# Reviewing nanobody mutations against a PqqD family protein

The target was a PqqD family protein from unclassified Candidatus Rokubacteria.

Target sequence: MILSKSPATAWRVIEGEAVILSLDTKVFRGLNAVGSRVWELIDGRRSVDEIVTEIVGEFEVAPEVATRDVGTFVAELLEKRLVTAAPP

Starting nanobody, numbered sequentially along the chain: DVQLVESGGGLVQAGGSLRLSCAASGFTIRYATGYWGRQAPGKGREWVSGINDWGGKTAYASSVKGRFTISRDNAKNTLYLQMNNLKPEDTALYYCAKGPYGWWGDPEYWGQGTQVTVSS

Modelled complex:
């Protein structure tokens, strides 16, 4: 499954961190440093596993910890409809 | 299991200083947003300070800015709150907390708290 940002979102990067507005709910959500990097990597070209690989390479984190945490975070983004998934 | 254990509270005269510690286990403190909050007698919990994951960007409530400093020691997996120029209105039960992975958001885990009492 390849991840893309939902067209029903607007977002900006402010001082290196993303803020997301859901156009459907009108809710603002702020991302921290690692969340902003995951959001950046969601570009219509990567799966969750590929995003995890990038996070492991950039952060001092064990692969199994990153798999769990990134996976949970991406699941939240999908559940909130901020991100969509499509077959490759 | 995620645990947060505060220490360093006590009784101090107005104008004095204390340093609170928050020992974290079950997660790596560098990868989470950390918070300090407090609850005065008969009041709701209020946010005091936060520190971002990784780069450690900090934020403070206006009532404590310039007097309190949040920090962390990644090697000890511990969050700190240095409190200077304490006032009687700073009297409260102080809690540390952990935010969810990836978000600036509502804390998901809280410590039990450490009491700070400032006498006039």
């Amino acid at each position: 499954m390849i991840l893309s940002k939902s067209p029903a979102t607007a977002w900006r990067v402010i001082e290196g961190e993303a803020v997301i507005l859901s156009l459907d709910t009108k809710v603002f959500r702020g991302l921290n440093a690692v969340g902003s990097r995951v959001w950046e990597l969601i570009d219509g070209r990567r799966s969750v596993d590929e995003i995890v690989t990038e996070i492991v390479g950039e952060f001092e984190v064990a692969p199994e910890v990153a798999t769990r945490d990134v996976g949970t975070f991406v699941a939240e983004l999908l559940e909130k409809r901020l991100v969509t998934a499509a077959p490759p | 299991d995620v645990q947060l254990v505060e220490s360093g509270g006590g009784l101090v005269q107005a104008g004095g200083s204390l340093r609170l510690s928050c020992a974290a286990s079950g997660f790596t403190i560098r990868y989470a947003t950390g918070y300090w909050g407090r609850q005065a007698p008969g009041k709701g919990r209020e946010w005091v300070s936060g520190i971002n994951d990784w780069g450690g960007k900090t934020a403070y409530a206006s009532s404590v800015k310039g007097r309190f400093t949040i920090s962390r020691d990644n090697a000890k997996n511990t969050l700190y709150l240095q409190m200077n120029n304490l006032k009687p209105e700073d009297t409260a039960l102080y809690y540390c907390a952990k935010g969810p992975y990836g978000w600036w958001g509502d804390p998901e885990y809280w410590g039990q708290g450490t009491q700070v009492t400032v006498s006039s």

All structures and binding effects described here were predicted by computation, and none was measured.

## 1. Y101F

Y101F, in the binder's CDR3, was computed to be neutral, leaving the starting design as the incumbent. Both rings lay against target V34, D69, V70 and F73, which suggested that the hydroxyl added little on this largely nonpolar helical surface.

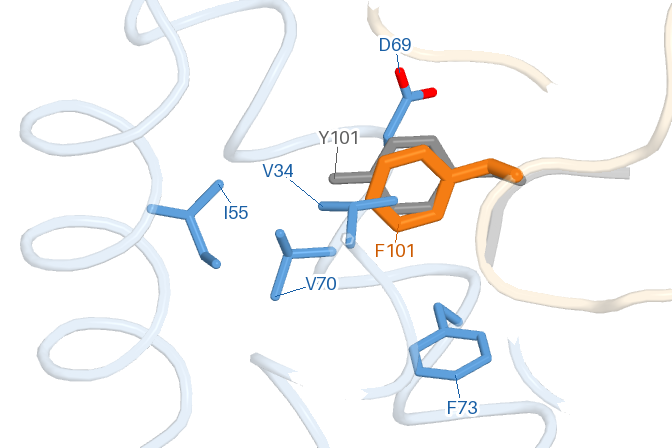
Y101F beside target V34, D69, V70 and F73, with the old side chain gray, the new one orange and target residues blue. Throughout, dashed lines are the polar contacts of just the one model drawn; a bond that most other predictions lack is treated as absent in the text.

## 2. W54L

The CDR2 mutation W54L brought no appreciable predicted change. Tryptophan had touched target F59 and E60, while leucine touched A33 and F59. The large ring appeared dispensable.

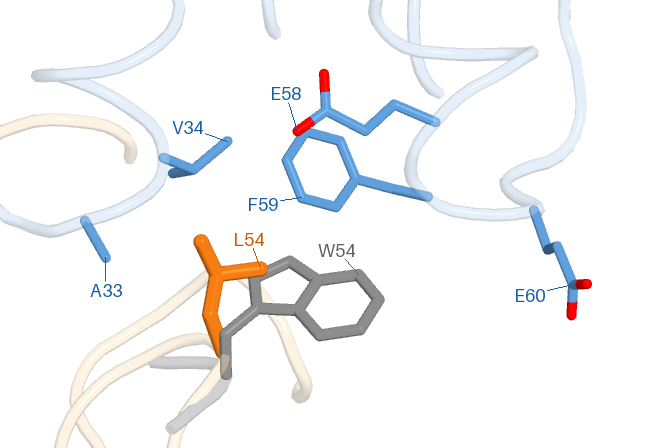
W54L near target A33, F59 and E60.

## 3. D53R/Y101K/W103S

D53R/Y101K/W103S produced a large predicted loss, and the complex could not be modelled reliably. Binder D53 had hydrogen-bonded to the backbone of target A33 and V34, while Y101 and W103 had covered the nonpolar surface around target F73. Two new positive charges and a small serine probably suited these sites poorly, though their effects were not separable.

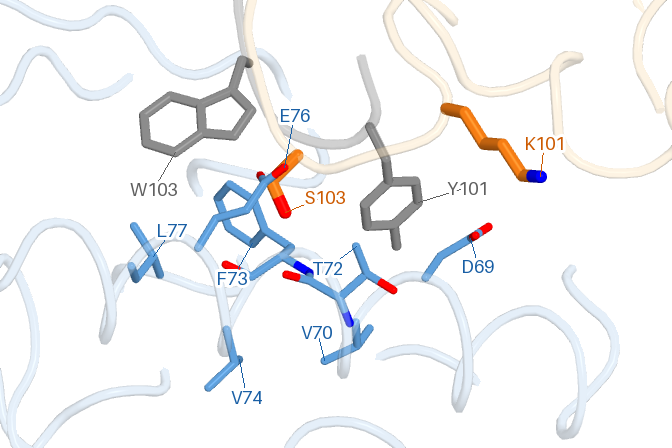
W103S and Y101K, laid onto the earlier design's pose, near target D69, F73, E76 and L77.

## 4. T33Y/N52Y/W103F

T33Y/N52Y/W103F was computed to be strongly unfavorable and gave no dependable binding geometry. The replaced side chains had formed hydrogen bonds with target N32, E17 and E76, respectively. The tyrosines may have crowded their polar sites, and phenylalanine lacked tryptophan's hydrogen-bond donor.

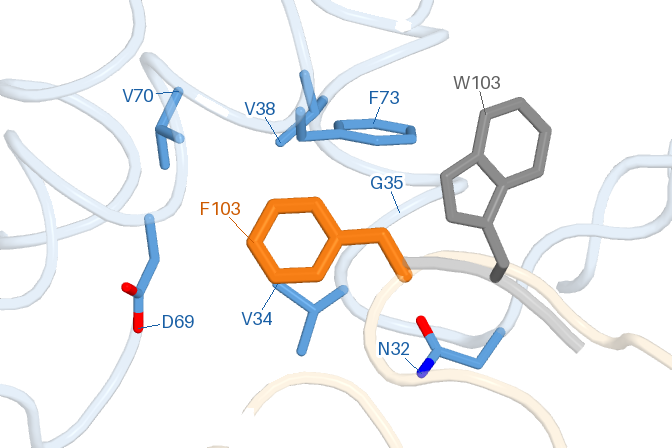
W103F with target N32, V34, G35 and F73.

## 5. Y101N

A large predicted loss followed Y101N, leaving the binder's placement uncertain. Since phenylalanine had been tolerated, the likely cause was removal of the ring: small, polar asparagine was ill suited to covering target V34, V70 and F73.

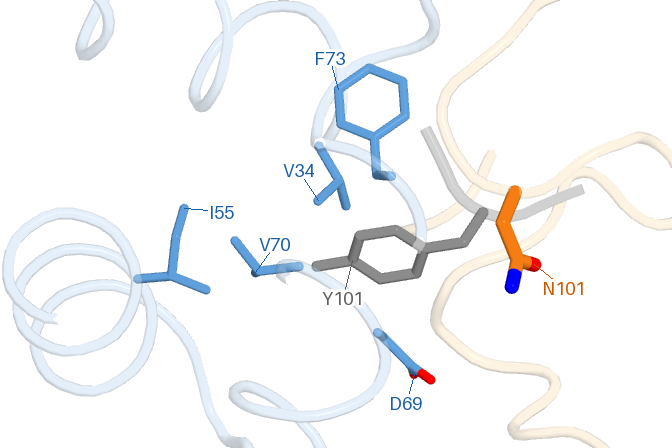
Y101N beside target V34, D69, V70 and F73.

## 6. W104L

W104L, in CDR3, was predicted to make little difference. Leucine gave up tryptophan's hydrogen bonds to target E17 and the L31 backbone, but kept the main-chain bond to G30 and the packing along G30, L31 and N32. Binder D53 also gained a hydrogen bond to target N32. Backbone pairing with this strand seemed to matter more than the indole.

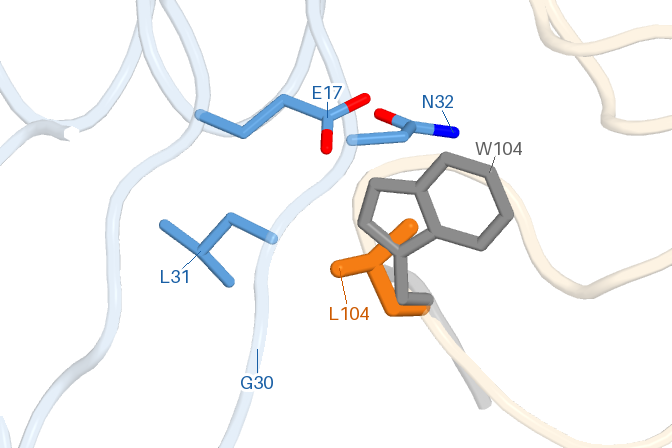
W104L alongside target E17, G30, L31 and N32.

## 7. Y31V

The CDR1 mutation Y31V gave a predicted gain and became the incumbent. Tyrosine had touched target V61 and hydrogen-bonded to the E60 backbone, whereas valine nestled among V34, F59 and V61. A better fit to this hydrophobic cluster probably outweighed losing that bond and another between binder N52 and target E17.

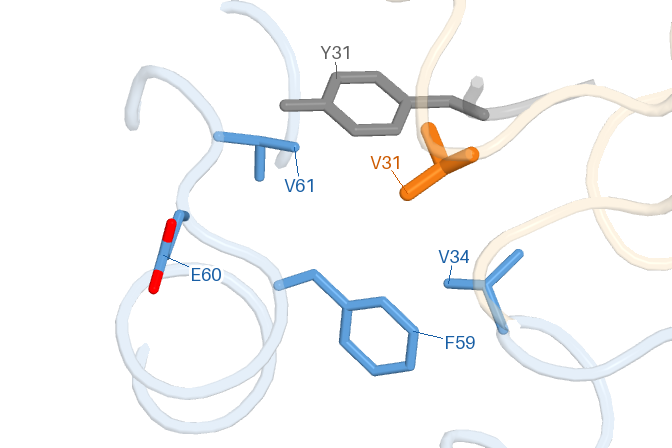
Y31V among target V34, F59, E60 and V61.

## 8. V31Y/D53S/Y101F

V31Y/D53S/Y101F was computed to be highly unfavorable, with no trustworthy model of the complex. Restoring tyrosine undid the previous gain, but this candidate differed from candidate 1 only by D53S, which implicated that mutation too. Serine may have been too short to replace aspartate's hydrogen bonds to the backbone of target A33 and V34.

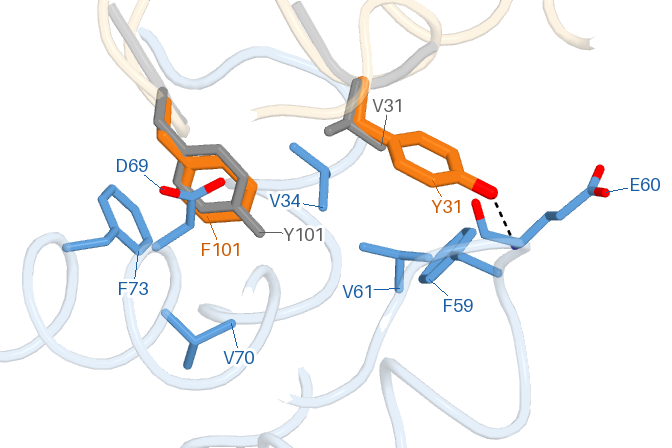
Y101F and V31Y with target V34, F59, V61 and F73.

## 9. G34M/W54N/Y101F

G34M/W54N/Y101F was computed to be favorable, and all three mutations passed into the incumbent. Binder position 34 made no lasting target contact before or after, position 54 shifted from target F59 to A33, and F101 kept tyrosine's partners. Elsewhere, binder R30 reached target F59, and binder T33 and N52 gained hydrogen bonds to target N32 and E17. The loops may have settled differently, but no single mutation could be credited.

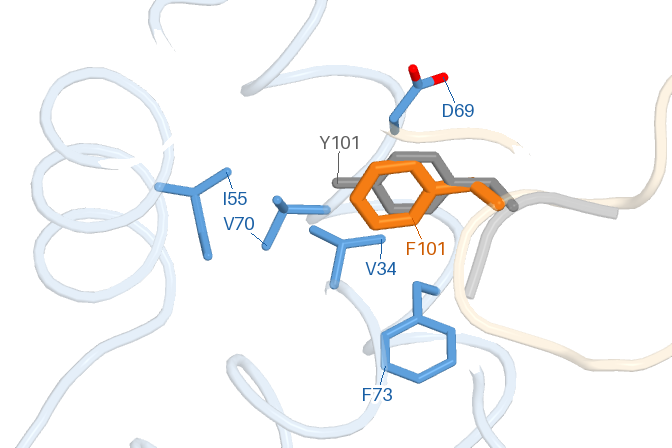
Y101F against target V34, D69, V70 and F73.

## 10. G26W

Predicted binding was essentially unchanged by G26W, which was not kept. This CDR1 glycine had only grazed target R68, and tryptophan found no consistent partner, so the added bulk apparently lay outside the interface.

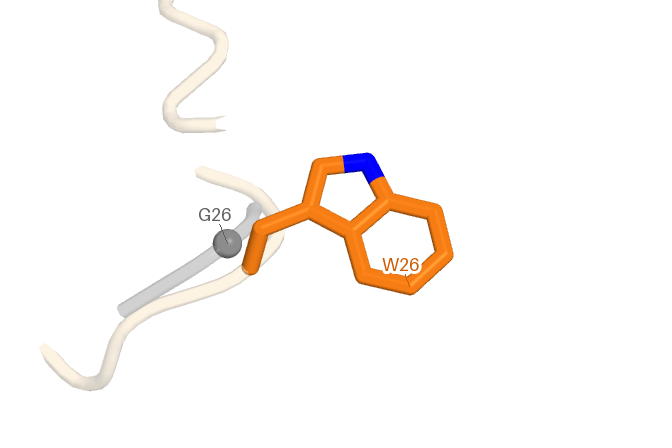
G26W, with no target residue close enough to be drawn.

## 11. T33Y/G102A

T33Y/G102A led to a large predicted loss. Binder Y33 rested against target N32 but hydrogen-bonded to E17 instead, while A102 kept glycine's backbone bond to N32 and added contact with target F73. Binder V31, N52 and K57 lost interactions with target V61, E17 and E15, respectively. Extra bulk around N32 may have displaced the surrounding loops.

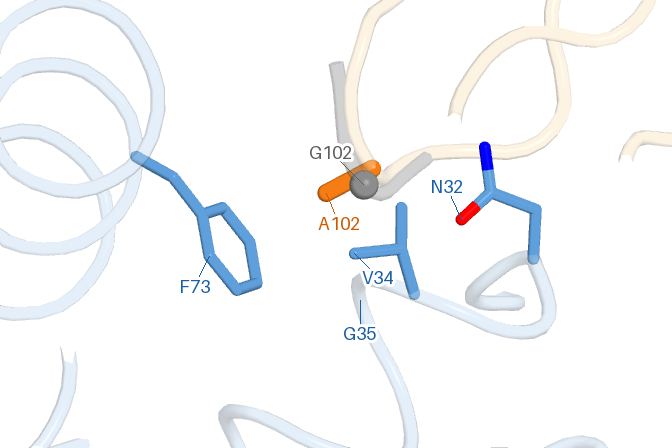
G102A near target N32, V34, G35 and F73.

## 12. I29F/V31I

With I29F/V31I came a large predicted gain, and the pair was carried forward. Binder I31 met target V34, F59 and V61, as valine had, while position 29 stayed off the interface. Binder R30 lost its packing against target F59 and gained a hydrogen bond to the E60 backbone. Isoleucine may have filled the cluster better, and F29 may have shaped CDR1 from within, but neither was tested alone.

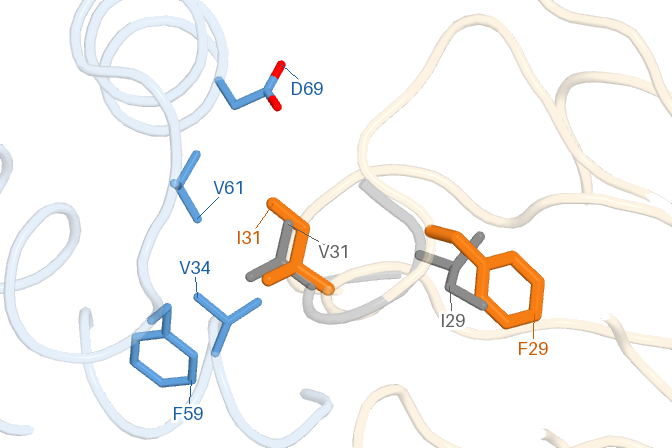
V31I and I29F with target V34, F59, V61 and D69.

## 13. I31Y/W103F

I31Y/W103F was computed to be unfavorable. Tyrosine kept isoleucine's partners and added a backbone hydrogen bond to target N32, although binder R30 lost its bond to the target F59 backbone. F103 still met target L31, F73 and L77, but gave up R29, K80 and the hydrogen bond to E76. Either the smaller ring or a disturbed CDR1 could have been responsible.

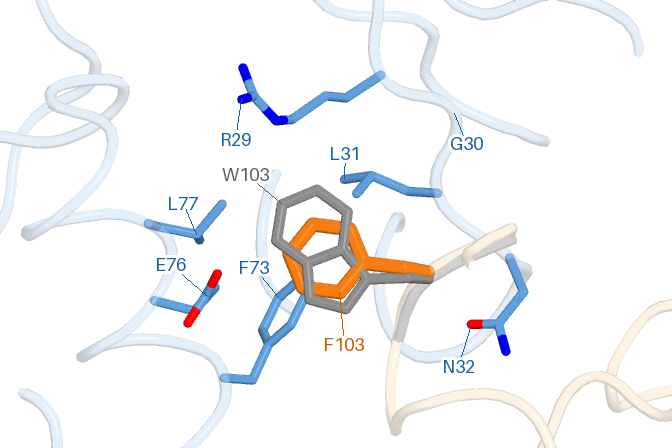
W103F among target R29, L31, F73, E76 and L77.

## 14. I31F/F101W

The computed effect of I31F/F101W was neutral, so the incumbent stayed. Binder F31 retained the hydrophobic cluster, while W101 kept phenylalanine's contacts, reached target V38 and hydrogen-bonded to D69. Binder R30 lost its bond to the target E60 backbone. Both sites seemed to accommodate larger rings, without net benefit.

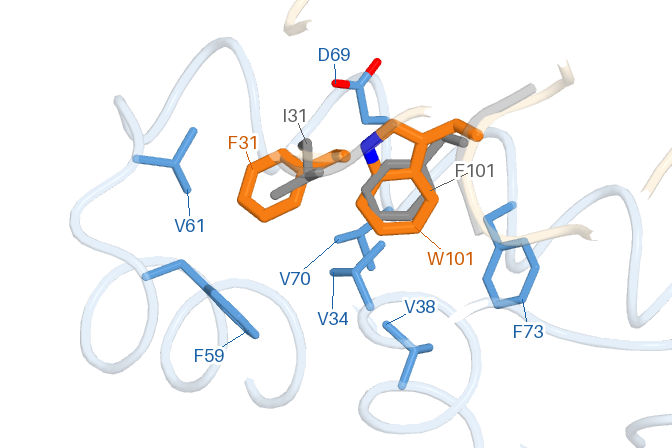
F101W and I31F with target V34, V38, F59, D69 and F73.

## 15. T33Q/D53L/W104N

T33Q/D53L/W104N resulted in a large predicted loss. Binder Q33 only brushed target N32, to which threonine had hydrogen-bonded, and L53 could not reproduce aspartate's bonds to the target's A33 and V34 backbone. N104 preserved tryptophan's interactions, so the first two mutations were the likelier causes.

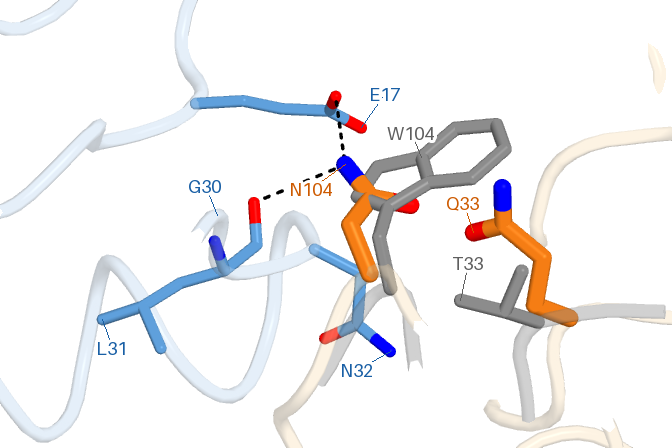
W104N and T33Q beside target E17, G30, L31 and N32.

## 16. D53T/K57Y/W103Q

D53T/K57Y/W103Q was computed to be very unfavorable. Threonine lacked the bonds to the target's A33 and V34 backbone, and tyrosine forfeited lysine's salt bridge with target E17. Glutamine hydrogen-bonded to target R29 and E76 but no longer reached L77 or K80. Binder I31 also slipped off target F59 and V61, suggesting widespread disruption.

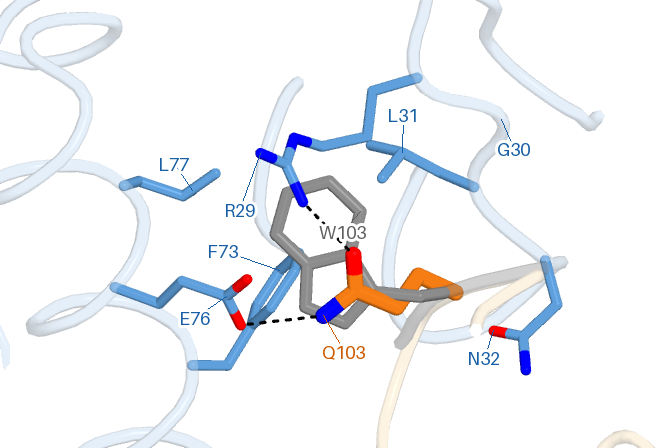
W103Q near target R29, L31, F73, E76 and L77.

## 17. G102N

G102N alone caused a large predicted loss, and no reliable bound arrangement emerged. This CDR3 glycine had paired backbone to backbone with target N32. So close an approach probably left too little room for asparagine, or relied on glycine's conformational freedom.

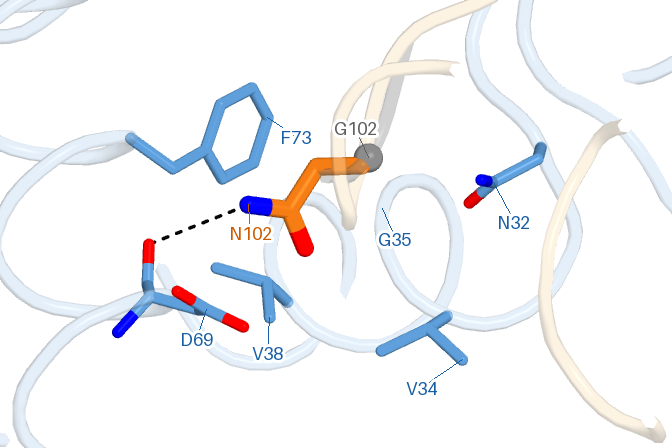
G102N near target N32, V34, G35 and F73.

## 18. I31Y/T33Y/W103Q

For I31Y/T33Y/W103Q, the predicted loss was large. Binder Y31 kept the hydrophobic cluster, Y33 traded a hydrogen bond with target N32 for bonds to E17 and the A33 backbone, and Q103 bonded to target R29 and E76 but left F73, L77 and K80. Binder R30 exchanged its bonds to the target backbone for a salt bridge with E60. The new polar contacts apparently could not make up for those lost or for the reduced packing.

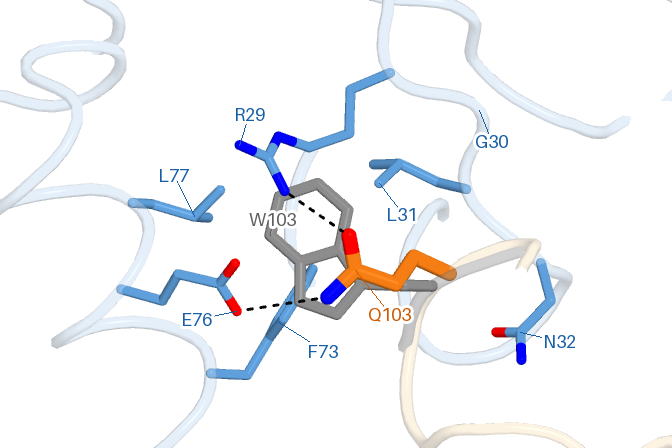
W103Q with target R29, L31, F73 and E76.

## 19. T28I

The CDR1 mutation T28I was computed to be strongly unfavorable. Threonine had only skimmed target V61 and V65. Isoleucine settled against V61, while binder I31 lost that contact and binder N52 and D53 lost packing with target E17 and N32. Competition for V61 may have shifted the binder, though these modest changes did not fully explain the size of the loss.

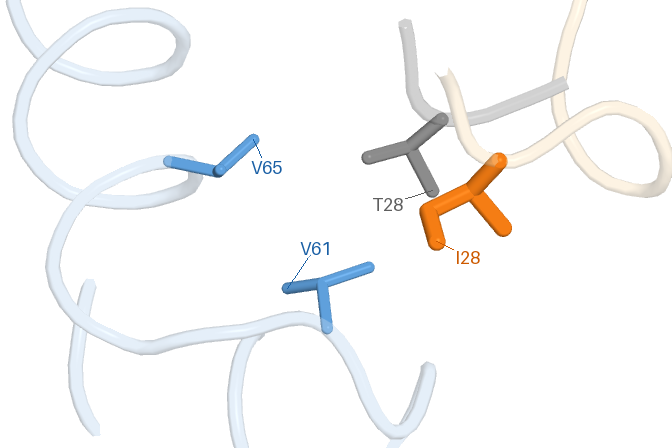
T28I beside target V61 and V65.

## Final design and target preferences

Candidate 12 was the best overall, a large predicted gain over the start with a confidently modelled interface. It carried I29F/Y31I/G34M/W54N/Y101F.

Final sequence: DVQLVESGGGLVQAGGSLRLSCAASGFTFRIATMYWGRQAPGKGREWVSGINDNGGKTAYASSVKGRFTISRDNAKNTLYLQMNNLKPEDTALYYCAKGPFGWWGDPEYWGQGTQVTVSS

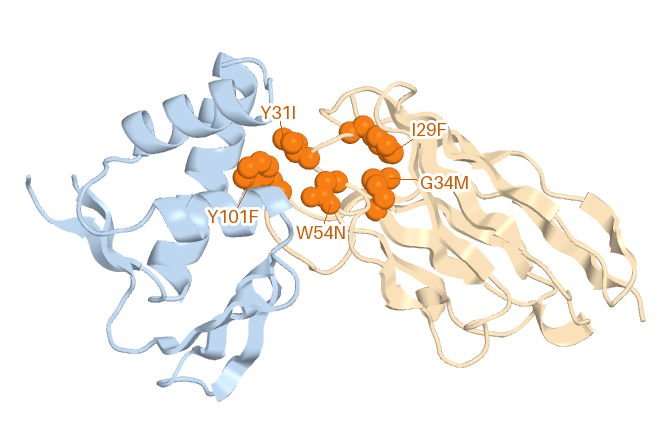
The whole final complex, with the target pale blue, the binder pale orange and side chains that differ from the start as orange spheres.

The predictions favored hydrophobic side chains around a compact polar center. Binder position 31 did best with a branched aliphatic residue against target V34, F59 and V61, with isoleucine accompanying binder F29 in the best design. Position 101 called for an aromatic ring over target V34, V70 and F73. At 103, tryptophan combined broad coverage of target L31, F73 and L77 with a hydrogen bond to E76, and every candidate replacing it lost ground, although always alongside other mutations.

In the center, the models favored binder T33 and G102 at target N32, binder D53 at the backbone of target A33 and V34 despite the nearby charge of E17, and binder N52 and K57 facing that glutamate. Binder positions 26, 54 and 104 were more permissive. The predictions argued against a small polar residue at 101, replacing D53, adding bulk at 33 or 102, and isoleucine at 28.